A tyrosine on a helix beside an exposed strand edge marks this site on the target, an archaeal rRNA small subunit methyltransferase F RNA-binding PUA-like domain-containing protein. Every structure and change in binding described here is computed, not measured.

Target sequence: MPNSRNKAKKYLEERFGVETKELTLKEISGDFWLTSSEESNLEFETEGIRAVRVMDIGLKPTTYLLQLLDDEISRNVIEVNEKEMKTLEEGGMIQRTMGKKGYIALKFQGRVIGCGLYKDELVSSRIPEGRMKELVDSF

The starting minibinder, 67 residues long and the first working design: MEFESLREAAAALLSFLRRLVEAGKVASVLIDDDESDFERTGKGNPTPEERRRLAELLAAFKERRAR

Modelled complex:
């Protein structure tokens, strides 16, 4: 059942409004990885970039995947400014009114920088702390 | 080596990694957004030139993400 095996593609299309036909997403140990081919020549040998994690509460895109999609993301994406970036880097939250709660894409200066989380009119960062520090330090 | 987009850099990186895996030189190479890449060795070993090429592709992919 090809479509049922790629719930990560359905999630990305519905949540972020992207086309996933050209993405090869392979399930490895419960998560979905961007690979060069769905075909595996060996059972235990593979290459990949983690793209979608399967969490207890649902699917979560990685920062790498969202940055790779970049301008193709048309839903659940917000632009943040330098002051908001500093708030997020310090572990704070910024106030927004968005639609359905869940993971979102964060943009800074017109580029997707990674994953955020929207809940109860608040947005927090899910970008790795080291990466956030690099972004803020480059101001 | 320069790429026009992160998607193009990722494709080049993954394609090269696939060739190393198929040649038995690595068993797995998994790249994660937590910056903790994972490499499991295969029965063979990459040549110094293959190691250099891999480092170039990783740098190109990760450098574009940093920018």

Binder Ala27, Val29 and Ile31 pair backbone to backbone with target Thr46, Gly48 and Arg50, while the binder's two helices cover the neighboring surface. All mutations are in the binder.

With phenylalanine in place of Arg7 and arginine in place of Glu22, does predicted binding go down? Yes, it goes down. Binder Arg7 forms salt bridges with target Glu22 and Glu72, which an uncharged ring cannot replace. The binder's own Glu22 has no lasting contact, but its mutation may also contribute.

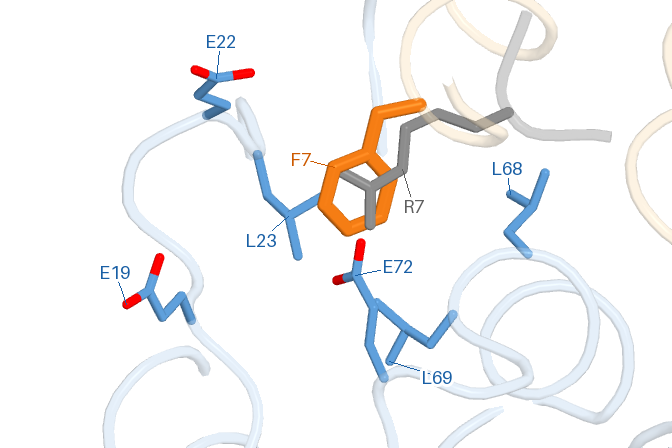
Phenylalanine (orange) in place of Arg7 (gray), with target Glu22, Leu68 and Glu72 (blue). In every panel, a dashed line is a polar contact in that particular model; the text goes by what most predictions agree on, which may be fewer bonds.

Do tyrosine in place of Asp33 and phenylalanine in place of Arg65 strengthen the modelled hold? No, predicted binding gets weaker. Binder Asp33 hydrogen-bonds to the backbone of target Thr63, and binder Arg65 lies against target Tyr64, Gln67 and Arg131. Rigid rings may fit poorly here, though the variant cannot be placed reliably enough to tell.

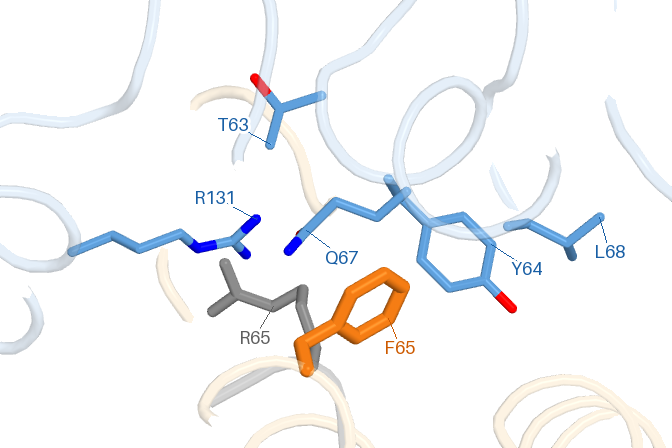
Phenylalanine in place of Arg65, with target Tyr64, Gln67 and Arg131.

Would methionine in place of Leu14 and glutamate in place of Arg18 hurt binding? Yes, they are predicted to hurt. Binder Leu14 nestles among target residues including Leu34 and Ile49, and binder Arg18 rests on target Glu47. Methionine keeps the hydrophobic character, but glutamate probably sets one acid against another.

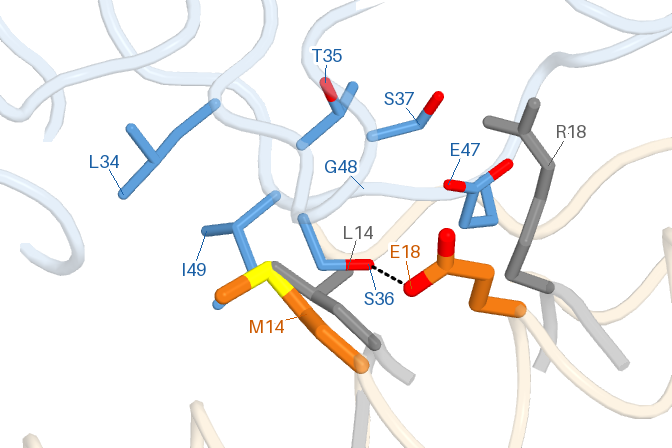
Methionine in place of Leu14 and glutamate in place of Arg18, with target Leu34, Glu47 and Ile49.

With alanine in place of Arg7 and aspartate in place of Ser15, does computed binding fall? Yes, it falls. Alanine gives up the arginine's salt bridges, while aspartate adds charge where the binder grazes target Ser36. Either could be responsible.

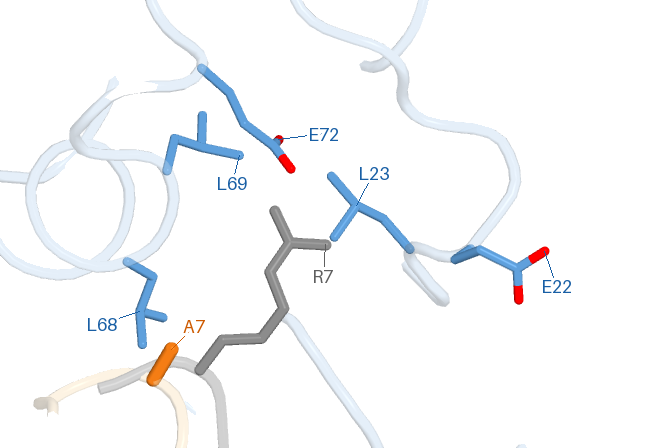
Alanine in place of Arg7, with target Glu22, Leu68 and Glu72.

Do lysine in place of Leu17 and valine in place of Arg40 tighten the predicted grip? No, it loosens. Binder Leu17 leans on target Glu47, so lysine might seem a natural partner. However, valine cannot supply the side-chain hydrogen bond from binder Arg40 to the backbone of target Phe44, which may outweigh any attraction.

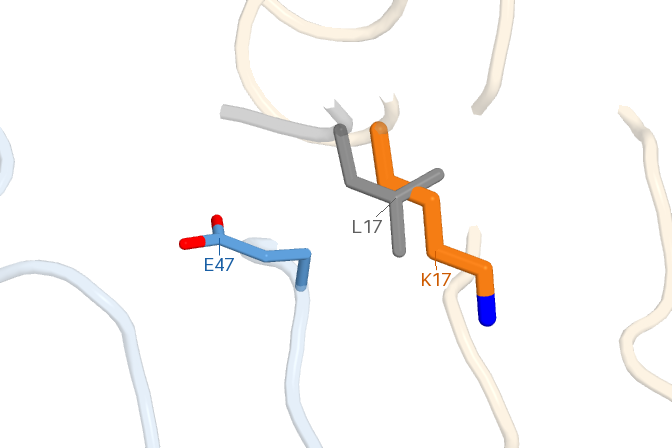
Lysine in place of Leu17, with target Glu47.

Would glutamate in place of both Ala27 and Asp32 harm binding? Yes, it is expected to. Binder Ala27 belongs to the paired strand, and Asp32, in the following loop, forms a salt bridge with target Arg50. The loop keeps its charge, so the trouble may be extra length there or a new charge on the strand.

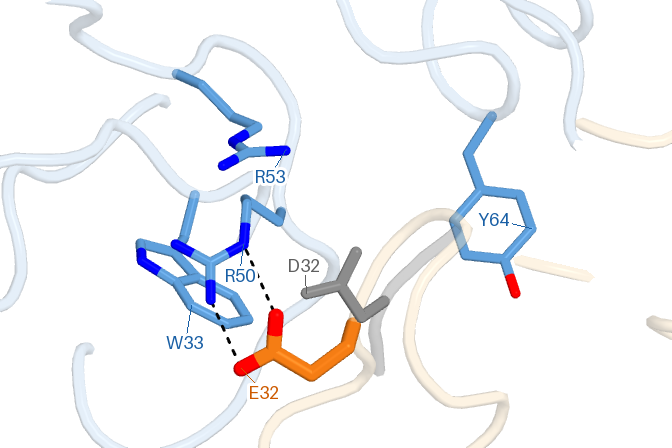
Glutamate in place of Asp32, with target Trp33, Arg50 and Arg53.

With glycine in place of Asp33 and lysine in place of Arg65, does modelled binding drop? Yes, it drops. Glycine removes a side chain that fits against target Thr62, Thr63 and Tyr64, and may slacken the loop. Lysine retains the positive charge that sits near target Arg131.

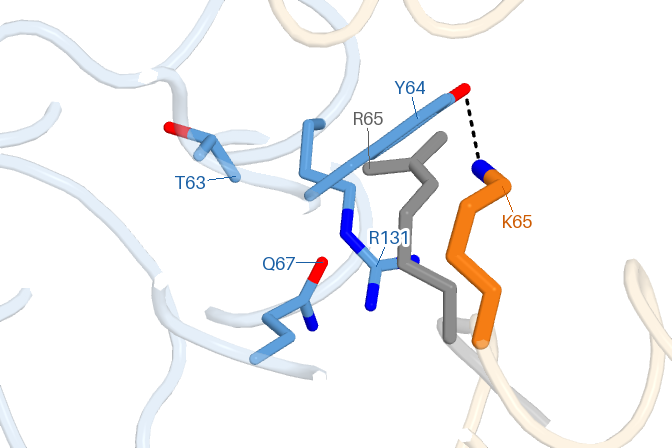
Lysine in place of Arg65, with target Tyr64, Gln67 and Arg131.

Do histidine in place of Val29 and isoleucine in place of Asp32 improve the computed hold? No, it weakens. Binder Val29 pairs with target Thr46 and Gly48 through its backbone, and histidine is less inclined to form a strand. Isoleucine also forfeits the salt bridge to target Arg50.

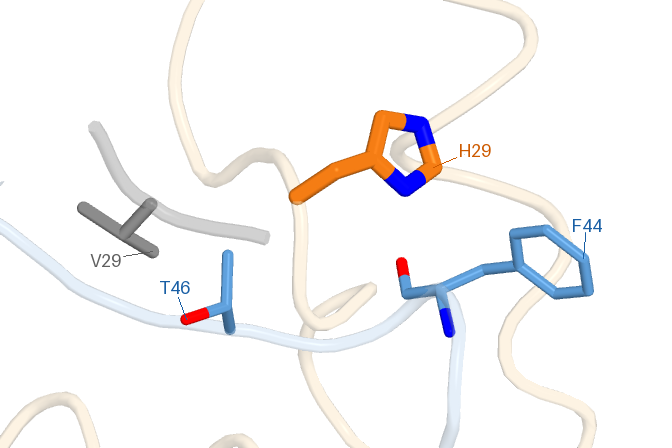
Histidine in place of Val29, laid onto the working design's pose, with target Phe44 and Thr46.

Would alanine in place of Val21 and arginine in place of Leu30 hurt how the binder sticks? Yes, the prediction is weaker binding. Binder Val21 touches target Glu45, and binder Leu30 rests on target Trp33. Shortening one and charging the other plausibly erodes packing around the paired strands.

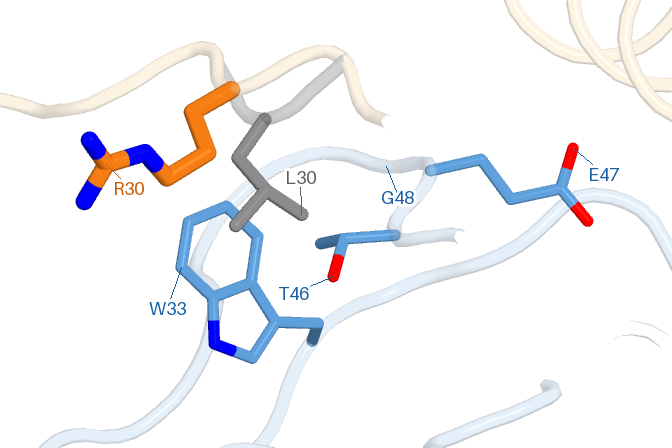
Arginine in place of Leu30, with target Trp33 and Glu47.

With methionine in place of Asp32 and arginine in place of Lys62, does predicted binding decline? Yes, it declines. Binder Lys62 only brushes target Tyr64, and arginine preserves its charge. Losing the acid that meets target Arg50 is the likelier cause, though it is not tested alone.

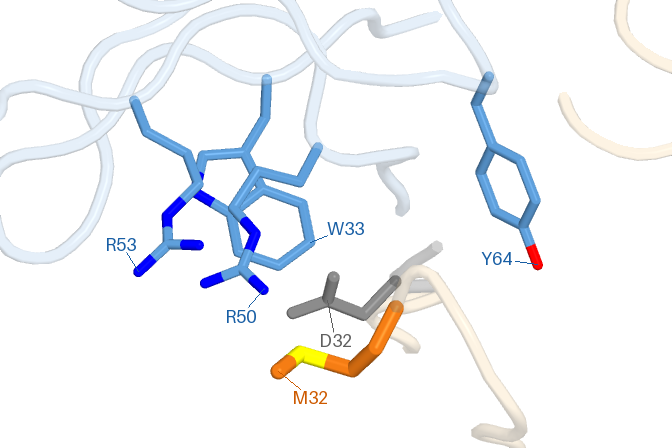
Methionine in place of Asp32, with target Arg50, Arg53 and Tyr64.

Do isoleucine in place of Leu14 and phenylalanine in place of Ile31 strengthen modelled binding? No, it gets weaker. Both original side chains press against target Ile49. Their replacements are also hydrophobic, which suggests that branching or size matters in this patch.

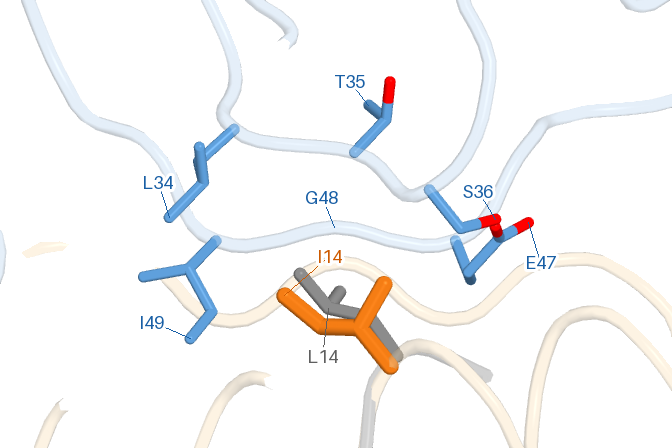
Isoleucine in place of Leu14, with target Leu34, Thr35 and Ile49.

Would alanine in place of both Ser15 and Arg65 hurt binding? No, it is predicted to help greatly, and this variant becomes the working design. Binder Ala65 still touches target Tyr64 and keeps its backbone hydrogen bonds to target Gln67 and Arg131, without holding a positive charge beside that arginine. Relieved repulsion is a plausible reason, but binder Ala15, still just grazing target Ser36, may help by steadying its helix.

Elsewhere, binder Glu35 gains a salt bridge to target Arg50, while binder Arg18, Ile31 and Asp34 lose contact with target Glu39, Tyr64 and Arg53, respectively.

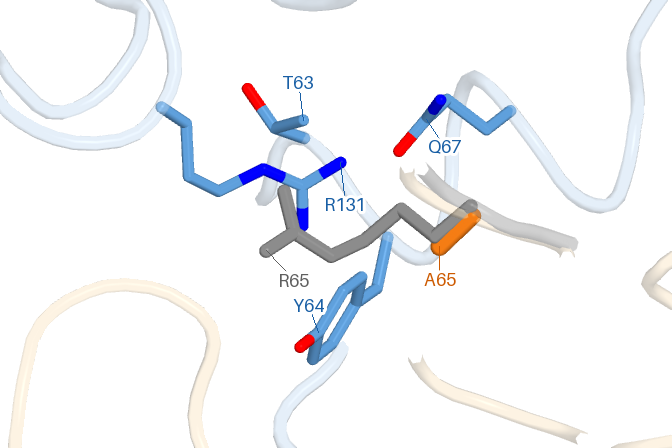
Alanine in place of Arg65, with target Tyr64, Gln67 and Arg131.

With phenylalanine in place of Leu6 and glutamate in place of Asp33, does computed binding go down? No, it stays about level, and neither mutation is kept. Binder Phe6 reaches target Tyr64 as well as Gln67 and Leu68, and binder Glu33 adds a salt bridge to target Lys60. The bridge from binder Glu35 to target Arg50 disappears, perhaps offsetting these gains.

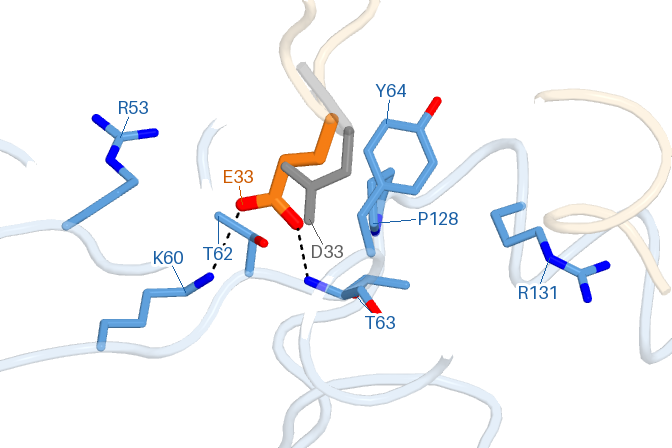
Glutamate in place of Asp33, with target Lys60, Thr62 and Tyr64.

Do isoleucine in place of Leu30 and phenylalanine in place of Lys62 strengthen the predicted hold? No, it gets far weaker. Binder Leu30 lies against target Trp33 and Glu47, where different branching might fit badly, while binder Lys62 scarcely meets target Tyr64. With no dependable placement for the variant, the contacts do not explain so large a loss.

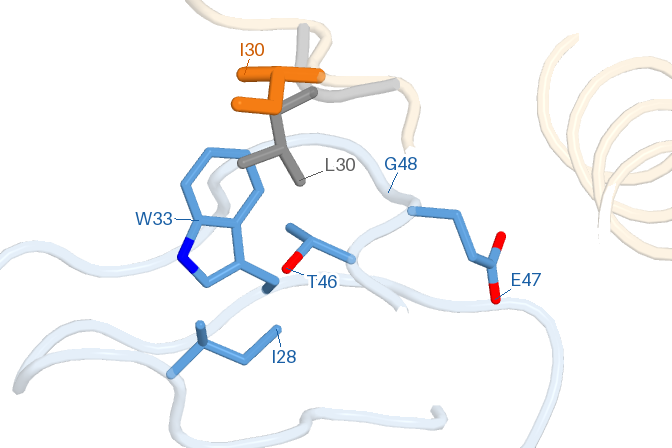
Isoleucine in place of Leu30, with target Ile28, Trp33 and Glu47.

Would aspartate in place of Arg7 and arginine in place of Ala65 hurt binding? Yes, they are predicted to hurt badly. Aspartate puts an acid where the binder has a salt bridge to target Glu72, and arginine returns positive charge near target Arg131. Repulsion at either site could contribute.

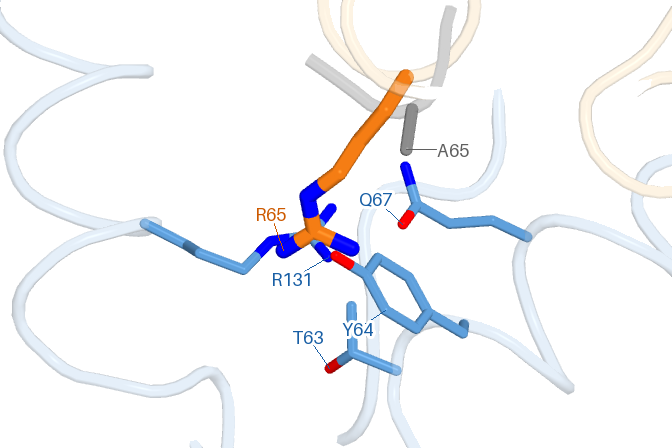
Arginine in place of Ala65, laid onto the working design's pose, with target Tyr64, Gln67 and Arg131.

With glutamate in place of Asp33 and glutamine in place of Arg64, does modelled binding fall? No, it rises instead, and both mutations join the working design. The longer binder Glu33 forms salt bridges with target Arg53 and Lys60 and keeps the hydrogen bond to target Thr63, although binder Glu35 again loses target Arg50. Binder Gln64 makes no persistent contact but removes a positive charge near target Arg111. Since the same glutamate gives no net gain alongside binder Phe6, that charge removal may matter, but neither mutation is tested alone.

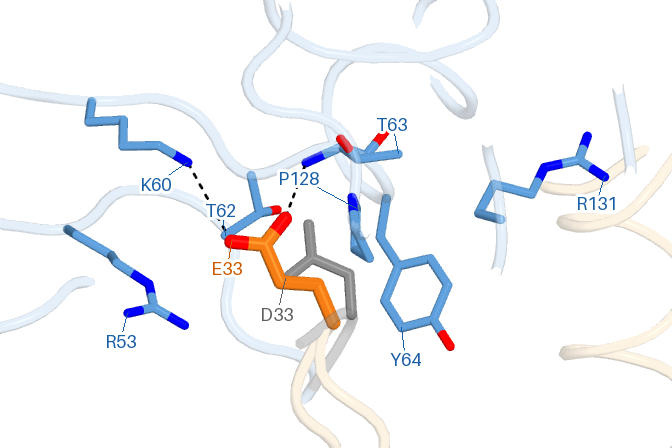
Glutamate in place of Asp33, with target Arg53, Lys60 and Thr63.

This working design, carrying Ala15, Glu33, Gln64 and Ala65, is the best overall and is predicted to bind far better than the start, with a confidently modelled interface.

Its sequence: MEFESLREAAAALLAFLRRLVEAGKVASVLIDEDESDFERTGKGNPTPEERRRLAELLAAFKEQAAR

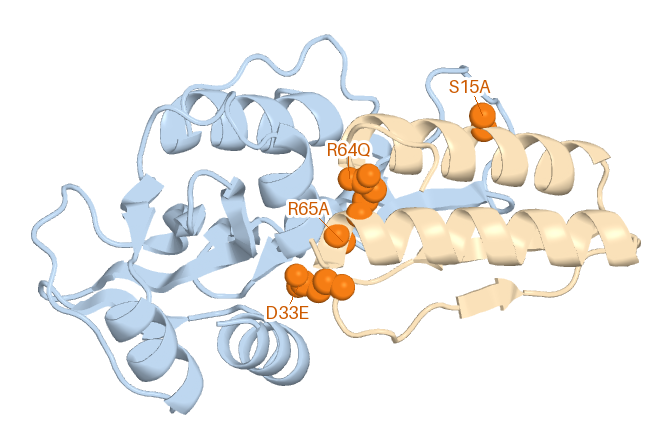
The final complex, with the target pale blue, the binder pale orange and the side chains that differ from the start as orange spheres.

The predictions favor a binder whose positions 27, 29 and 31 pair with the target's strand edge, surrounded by closely fitted hydrophobic side chains. Binder Leu14, Ile31 and Phe61 gather around target Ile49, binder Leu30 covers target Trp33, and binder Leu6 meets target Leu68.

Around that core, they favor complementary charges: binder Arg7 and Arg18 toward target Glu72 and Glu47, and acids at binder positions 32 and 33 toward target Arg50, Arg53 and Lys60. Near target Arg111 and Arg131, the preferred binder has a neutral residue at 64 and a small one at 65, whose backbone does the hydrogen bonding.

Because the mutations come in pairs, these preferences are inferences. On that footing, the predictions argue against removing the charges at binder positions 7 and 32, putting bulky or positive side chains at 65, and reshaping the core, even by as little as exchanging leucine for isoleucine.